# Fitting a nanobody to an outer membrane beta-barrel protein

A histidine at the start of a proline-rich loop marked the site on the target, an outer membrane protein beta-barrel domain-containing protein from Acidobacteriaceae. The site also took in a glycine-rich turn and several positively charged side chains.

Target sequence: MNLRSSFFLPLVLALTCATLQAQARLAIYGTVGGESVAHQSWTTAGTLGAYVGVSGAGPISLAIDGRADLSSNIKSGLFGPRLAIHPPVFPIKPYIELLIGGSGVKNGSTSFAARYVLGADTTILPRVDWRILDFSDGLNDIAGSHPKTLSTGLVLRF

Starting nanobody: QVQLVESGGGSVQAGGSLRLSCAASGRTSSIYFMAWFRQAPGKERENVAVISTRNGKAYYAESVKGRFTISRDNAKNTVYLQMNSLKPEDTAVYYCAAIDSLYSSPSNPLDYDYWGQGTQVTVSS

Predicted complex (target, then binder):
């Protein structure tokens, strides 16, 4: 009996209810790219995720981001704060994230993961961003290494 | 959801002044930036000035710095563009625009969610 795994469902329901009850700005995104583990060659990886805006002050915005990374080697589910800059004189919107959650090798156990993200978005159509680059790297070792990802894709803003 | 109405356009001699107004109505509490754009005949629409509704900071195109001032009446959701020392090159249709998203860039016209219909400004030499 694993009662700890049932914590995830109430957390997901609570986050869903909060977004339905609050005036939050939602974005969803999908990216494709590569992942490198322990300086090995890069393998194909995909990411799906969403972020919900929390606050903004001038050219700076704060959001909560959640993402799932899938590759042939590693699977992860992560969430955390997203800080973005929206320069008034330049259309590139850089961001950083600090994410925590779970990650595991294929056919292995899931362990705690902490990662940072550096990226940049630019608007190419109303409510659509090109995620020019999304780079992430581990802050802790997973199976003796720091997995890195590099990807590009699209963001839909609602 | 948000309506923008410009006023104050007209004709003026070079060296003169005009004051444009943009009244916002509807769901204005979600607006993060308001801006003025202009479009001269045969040219692309360009940003003139931007103001944050949160802290009131203003940003200007280089061609209008020192001559134009953007300001906002917090209580009335109205934005003004004071245009001084006008030149014939300032002749254009002036548009008010607004952003209602935390994820938008105020320098990118594709990020502006609401636009007014425009008001003509003509500067004769």
């Amino acid at each position: 009996m694993n009662l700890r795994s049932s914590f995830f469902l109430p957390l997901v329901l609570a986050l869903t209810c909060a977004t339905l009850q609050a005036q939050a700005r939602l974005a969803i995104y999908g990216t494709v790219g590569g992942e490198s583990v322990a300086h090995q060659s890069w393998t194909t990886a995909g990411t799906l995720g969403a972020y919900v805006g929390v606050s903004g002050a001038g050219p700076i915005s704060l959001a909560i981001d959640g993402r799932a990374d899938l590759s042939s080697n590693i699977k992860s589910g992560l969430f955390g704060p997203r800080l973005a800059i929206h320069p008034p004189v330049f259309p590139i919107k850089p961001y950083i994230e600090l994410l925590i959650g779970g990650s595991g090798v294929k056919n292995g156990s899931t362990s705690f993961a902490a990662r940072y993200v550096l990226g940049a978005d630019t608007t190419i159509l109303p409510r659509v961003d090109w995620r020019i680059l999304d780079f992430s790297d581990g802050l802790n070792d997973i199976a003796g290494s720091h997995p890195k990802t590099l990807s590009t894709g699209l963001v839909l803003r609602f | 959801q948000v309506q923008l109405v410009e006023s104050g356009g007209g004709s003026v001699q070079a060296g003169g002044s005009l004051r444009l107004s943009c009244a916002a109505s509807g769901r204005t509490s979600s607006i993060y930036f308001m801006a003025w754009f202009r479009q001269a005949p045969g040219k692309e629409r360009e940003n003139v000035a931007v103001i944050s509704t949160r802290n009131g900071k203003a940003y200007y195109a280089e061609s209008v710095k020192g001559r134009f001032t953007i300001s906002r009446d917090n209580a009335k959701n109205t934005v003004y563009l004071q245009m001084n020392s006008l030149k014939p090159e300032d002749t254009a249709v002036y548009y008010c625009a607004a952003i209602d998203s935390l994820y938008s860039s105020p320098s990118n016209p594709l990020d502006y969610d609401y636009w007014g219909q425009g008001t003509q400004v003509t500067v004769s030499s």

Every structure and outcome here was computed rather than measured, with the effect of each change inferred from a predicted interface. Residues are numbered sequentially along each chain, not by an antibody scheme.

The starting binder made most of its contacts through its third binding loop, CDR3, with support from CDR1 and CDR2. Each round altered the baseline, the best design so far, and changes were kept only if they came out ahead.

## Round 1: Tyr103Glu

Binder Tyr103, in CDR3, lay against target Arg25, Tyr51, Gly53 and Arg157. With glutamate in its place, the design came out ahead in the prediction and became the baseline.

Glu103 kept the Tyr51 contact, hydrogen-bonded to target Ser61 and formed a salt bridge with Arg82. A negative charge probably suited these arginine-bearing strands better than an aromatic ring.

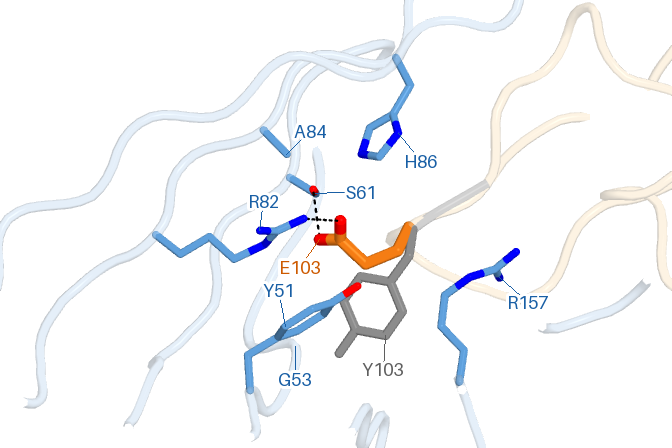
Tyr103Glu, with the old side chain in gray, the new one in orange and target residues, including Tyr51, Ser61 and Arg82, in blue. These views use one predicted model apiece and draw its polar contacts as dashes; the discussion ignores those that don't recur across predictions.

## Round 2: Tyr59Lys

In CDR2, Tyr59 rested on target Pro88. Lysine came out far behind in the prediction.

It still reached Pro88, so the difference may have lain in the quality of the contact. An aromatic ring offers proline a broad, flat face that a flexible, charged chain cannot.

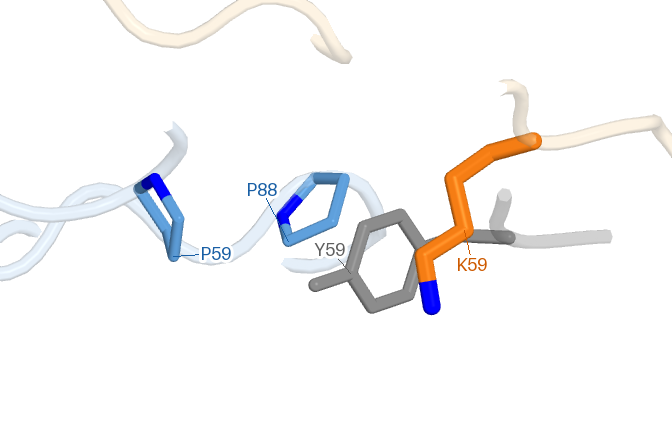
Tyr59Lys beside target Pro59 and Pro88.

## Round 3: Arg54Tyr

Arg54, also in CDR2, had no consistent partner on the target. Changing it to tyrosine left the prediction about level, and arginine stayed.

The ring settled against target Ala57, while binder Asn108 lost touch with target Pro91. Gain and loss may have cancelled.

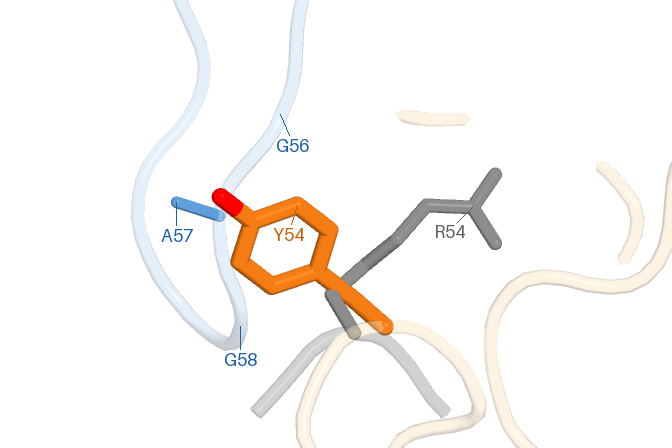
Arg54Tyr with target Gly56, Ala57 and Gly58.

## Round 4: Leu110Tyr

Leu110 in CDR3 made a hydrophobic contact with target Ile124. The prediction put the tyrosine variant far behind.

The new residue could not be placed reliably. A larger, more polar side chain may have fitted poorly, but there were no dependable contacts to confirm this.

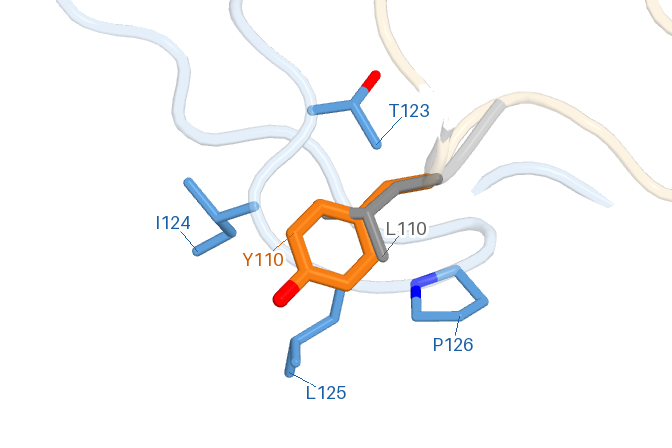
Leu110Tyr near target Thr123, Ile124 and Leu125.

## Round 5: Asp113Glu

Near the end of CDR3, Asp113 formed a salt bridge with target Arg127. Glutamate, with the same charge on a longer chain, came out behind in the prediction.

Glu113 held no stable contact with the target. Its added length and flexibility may have left it beside the interface with nothing to contribute.

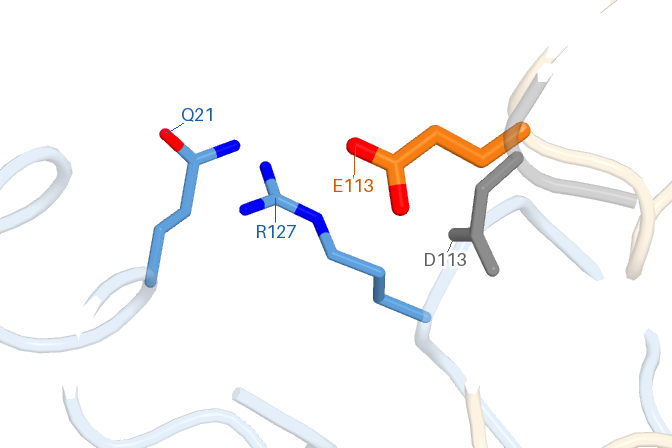
Asp113Glu with target Gln21 and Arg127.

## Round 6: Phe33Trp

Phe33 in CDR1 covered target Gly58. Tryptophan moved the design ahead in the prediction and was carried forward.

The larger ring spanned target Gly58 and Pro59. Glycine leaves the backbone exposed, and a broad indole plausibly covered this turn better. Elsewhere, binder Ser104 traded a backbone hydrogen bond with target His86 for a hydrogen bond to Arg157, and binder Asn108 left target Pro91.

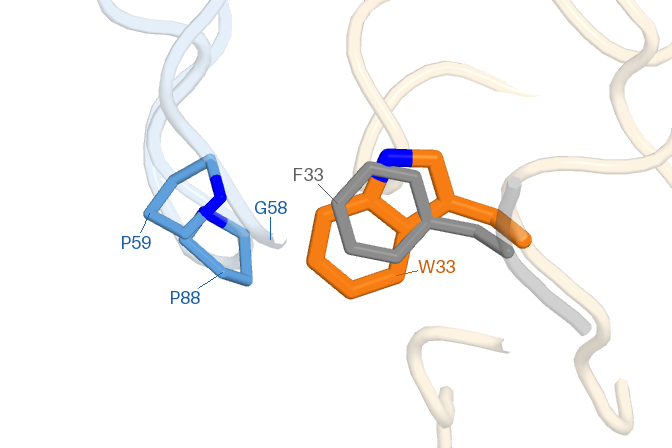
Phe33Trp beside target Gly58, Pro59 and Pro88.

## Round 7: Leu102Ile

Leu102 in CDR3 lay over target Gly53 and Ser55, its backbone hydrogen-bonded to His86. Isoleucine finished about even in the prediction and was not adopted.

It added contacts with target Gly56 and Ser61, and binder Tyr32 engaged the glycine-rich turn. However, binder Glu103 lost its salt bridge to target Arg82, which perhaps offset those gains.

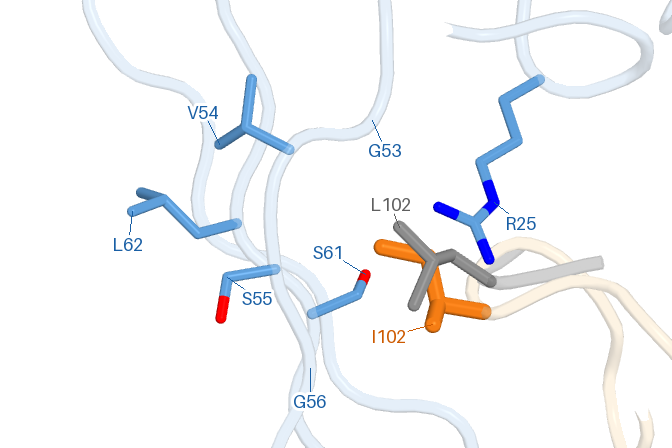
Leu102Ile with target Gly53, Ser55, Gly56 and Ser61.

## Round 8: Tyr59Phe + Asn108Pro

Binder Tyr59 sat on target Pro88, and Asn108 in CDR3 hydrogen-bonded to the backbone of target Thr123. The pair fell behind in the prediction.

Phe59 touched target Pro59 and Pro88, while Pro108 met target Pro91, and binder Leu110 shifted off target Ile124 onto its neighbours. Proline cannot donate the hydrogen bond that asparagine made, a possible cost, although neither change was tested alone.

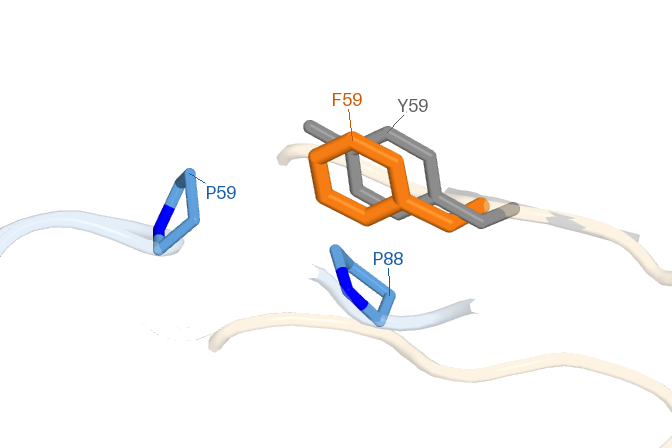
Tyr59Phe beside target Pro59 and Pro88.

## Round 9: Asp113Leu

Leucine replaced binder Asp113, the salt-bridge partner of target Arg127. The design came out neither ahead nor behind in the prediction, so aspartate remained.

Leu113 leaned against Arg127, whose long side chain also offers nonpolar surface. Together with round 5, this suggested that staying in contact with the arginine mattered more than carrying a negative charge.

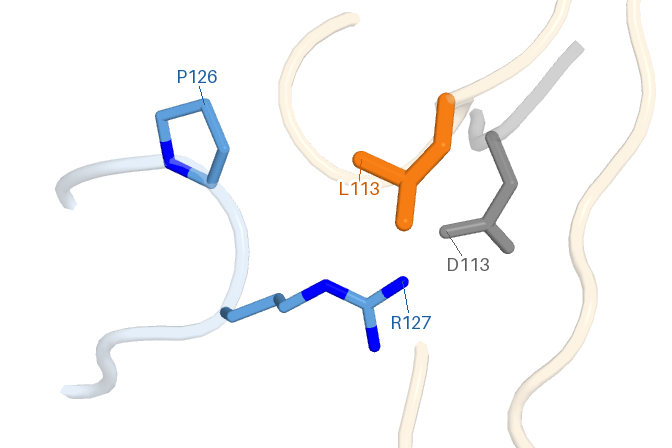
Asp113Leu with target Pro126 and Arg127.

## Round 10: Ser101Ile + Ser104Gly

In CDR3, Ser101 only grazed target Arg127 and Arg157, while Ser104 hydrogen-bonded to Arg157. Changing both put the design behind in the prediction.

Ile101 pressed against Arg127, and Gly104 made a backbone hydrogen bond to target His86 in place of the Arg157 bond. Removing both hydroxyls near the arginines may have been unfavorable, but the two effects could not be separated.

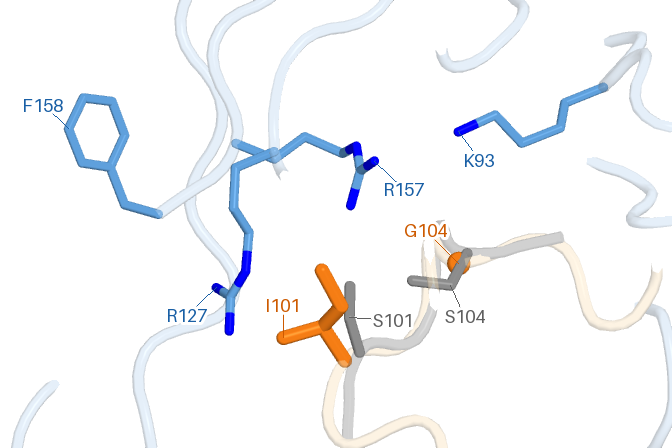
Ser101Ile + Ser104Gly near target Lys93, Arg127 and Arg157.

## Round 11: Asn55Arg + Pro106Leu

Asn55 in CDR2 brushed target Ala57 and Gly58, and Pro106 in CDR3 nestled against target His86 and Pro88. This combination came out far behind in the prediction.

Arg55 hydrogen-bonded to the backbone of target Gly56, but Leu106 kept only a faint contact with Pro88. Losing proline's fit and rigidity was a plausible cause, though a new positive charge facing a basic site could also have contributed.

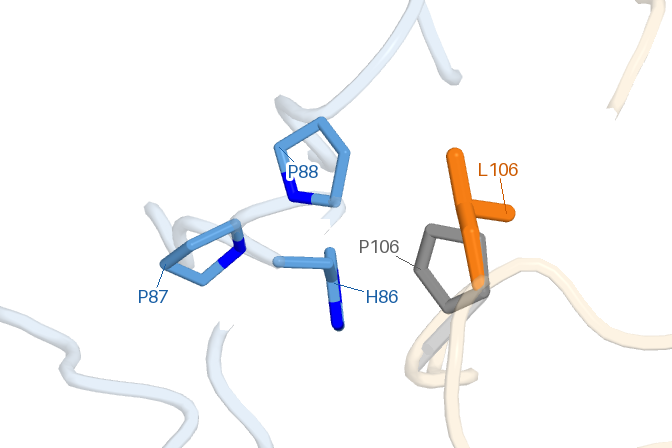
Pro106Leu beside target His86, Pro87 and Pro88.

## Round 12: Arg54Tyr + Ser104Gly

Binder Arg54 lay just within reach of target Gly56 and Ala57, and binder Ser104 still hydrogen-bonded to target Arg157. Together the changes came out ahead in the prediction, and both entered the baseline.

Tyr54 rested on Ala57, while Gly104 made little contact. Binder Glu103 now touched Arg157, binder Ser107 hydrogen-bonded to the backbone of target Pro87, and binder Asp100 swapped its salt bridge with target Arg127 for a backbone hydrogen bond. Glycine may have let CDR3 settle differently. Neither change had brought a gain in its earlier setting, so the credit belonged to the pair.

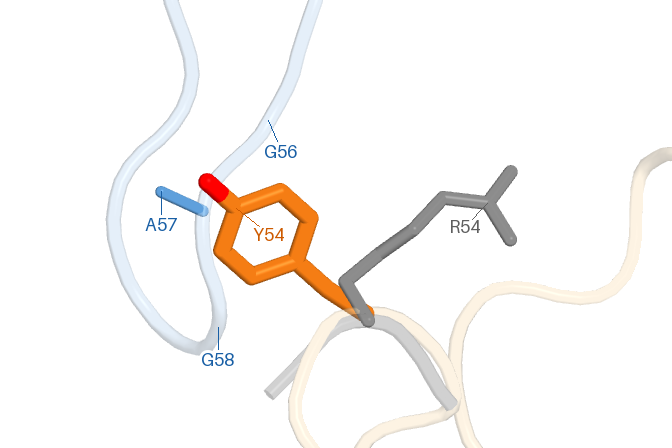
Arg54Tyr alongside target Gly56, Ala57 and Gly58.

## Round 13: Asp111Glu

Asp111 in CDR3 hydrogen-bonded to target Thr123 and formed a salt bridge with Arg157, close to the like charge of target Asp129. The longer acid fell behind in the prediction.

Glu111 preserved all of this and added a salt bridge to target Lys93. The contacts therefore did not explain the result.

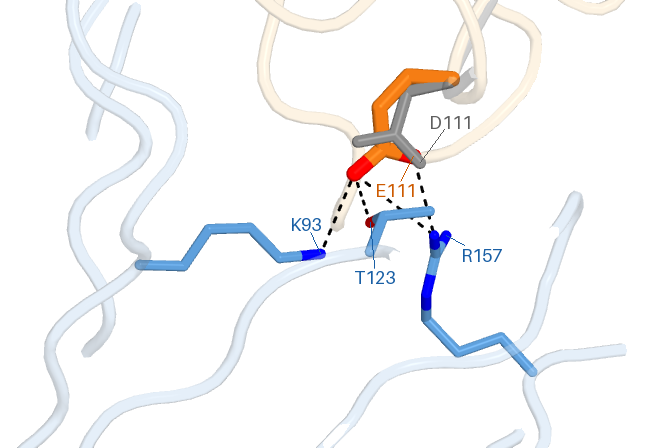
Asp111Glu with target Lys93, Thr123 and Arg157.

## Round 14: Ser105Asn

Ser105 in CDR3 touched target Lys93. Asparagine ran level with the baseline in the prediction and was not kept.

It also reached target His86 and Pro91 and hydrogen-bonded to the backbone of Phe90. There was apparently room for a somewhat larger polar residue, but no clear benefit.

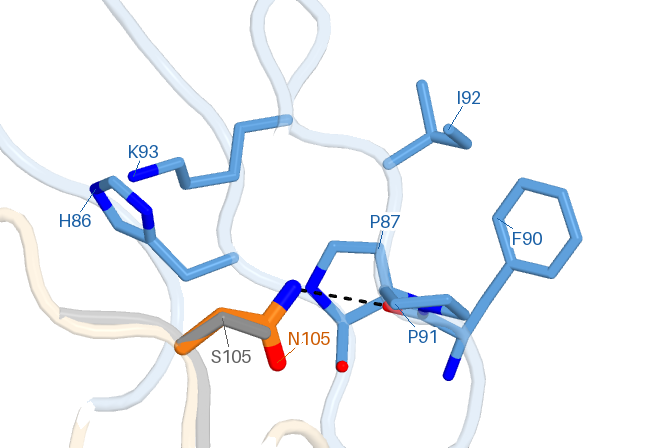
Ser105Asn among target His86, Phe90, Pro91 and Lys93.

## Round 15: Leu102Ile + Pro106Lys

Binder Leu102 covered target Gly53, Ser55 and Ser61, while binder Pro106 met target His86 and Pro88. The prediction placed the double change far behind.

Neither new residue had a well-defined position. Because Leu102Ile alone had been neutral on an earlier baseline, suspicion fell on Pro106Lys, which removed a rigid ring and brought positive charge toward a basic surface.

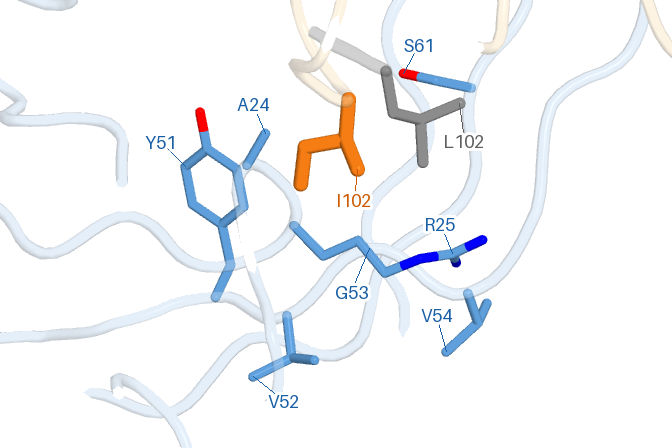
Leu102Ile near target Tyr51, Gly53 and Ser61.

## Round 16: Glu103Arg

Binder Glu103 paired with target Arg82, hydrogen-bonded to Ser61 and touched Tyr51, His86 and Arg157. Reversing its charge left the design far behind in the prediction.

Arg103 found hydrogen bonds to the target backbone at Ala24, Leu26 and Phe158, but gave up the salt bridge and lay near target Arg127 and Arg157. Repulsion was the likely penalty, consistent with the order at this position: acid first, with both tyrosine and arginine behind it.

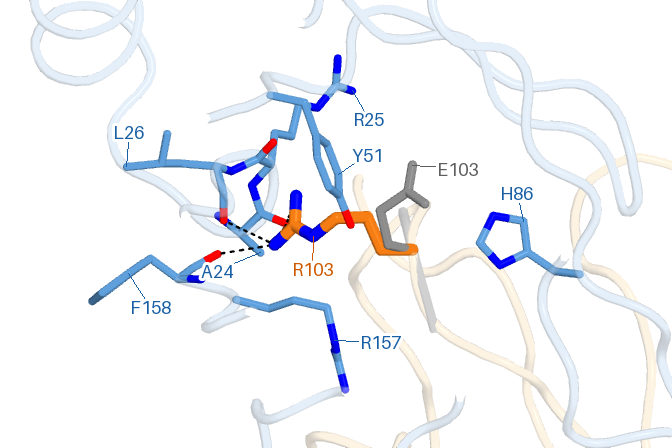
Glu103Arg with target Ala24, Arg25, Leu26, Tyr51 and Arg157.

## Round 17: Gly104Leu

Binder Gly104 made only glancing contact with target His86 and Arg157. Leucine came out far behind in the prediction.

Its placement was too uncertain to interpret. Since serine and glycine had both been accommodated, this part of CDR3 probably lacked room for a bulky side chain.

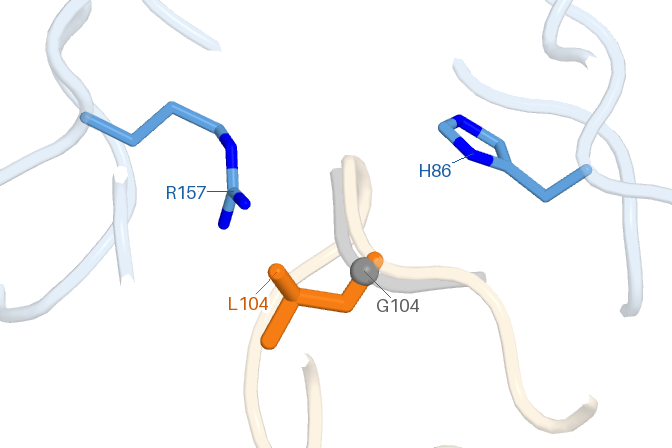
Gly104Leu with target His86 and Arg157.

## Round 18: Ser107Trp + Asp113Lys

Ser107 in CDR3 hydrogen-bonded to the backbone of target Pro87 and Phe90, and binder Asp113 paired with target Arg127. The variant ended behind the baseline in the prediction.

Trp107 spread along the target loop from Pro88 to Pro91 without those hydrogen bonds, while Lys113 set a positive charge beside Arg127. Either change, or both, could have been responsible.

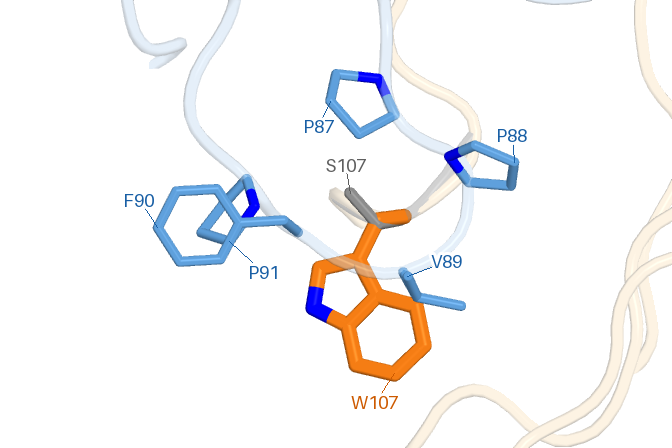
Ser107Trp beside the target loop from Pro87 to Pro91.

## The final design

The best design was the baseline set in round 12, carrying Phe33Trp + Arg54Tyr + Tyr103Glu + Ser104Gly. It came out far ahead of the starting nanobody in the prediction, with a confidently modelled interface.

Final sequence: QVQLVESGGGSVQAGGSLRLSCAASGRTSSIYWMAWFRQAPGKERENVAVISTYNGKAYYAESVKGRFTISRDNAKNTVYLQMNSLKPEDTAVYYCAAIDSLEGSPSNPLDYDYWGQGTQVTVSS

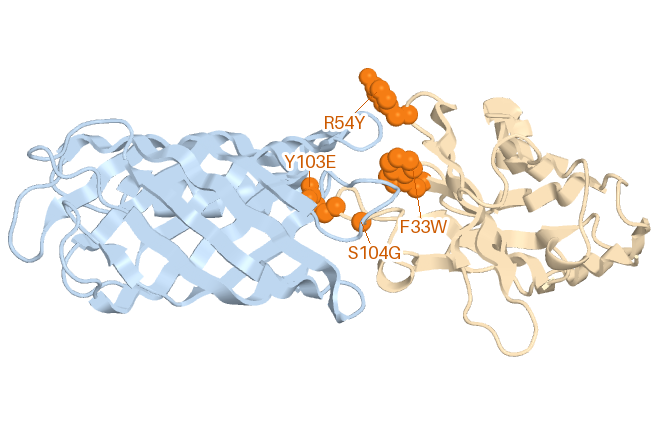
The whole final complex, with the target in pale blue, the binder in pale orange and the side chains that differ from the start as orange spheres.

## What this target wants from a binder

The predictions favored a CDR3 that answered the target's positive charge with well-placed acids: binder Glu103 facing target Arg82, and binder Asp111 facing target Arg157. At binder position 113, either aspartate or leucine served against target Arg127. Around these, the binder's Leu102 covered small residues on the target strands, its Pro106 and Ser107 fitted the proline-rich loop, and its Leu110 met target Ile124. Binder position 104 did best when small.

In CDR1 and CDR2, the predictions favored aromatic rings over the target's small residues and prolines: binder Trp33 on Gly58 and Pro59, binder Tyr59 on Pro88 and, when introduced with Gly104, binder Tyr54 on Ala57.

The binder changes they disfavored were positive charge at 59 or 103, leucine at 104, tyrosine at 110 and a longer acid at 111 or 113. Replacing Pro106 also looked costly, although it was tried only in pairs. Added contacts alone were an unreliable guide to predicted binding, and the charge, size and shape of each side chain appeared to matter more.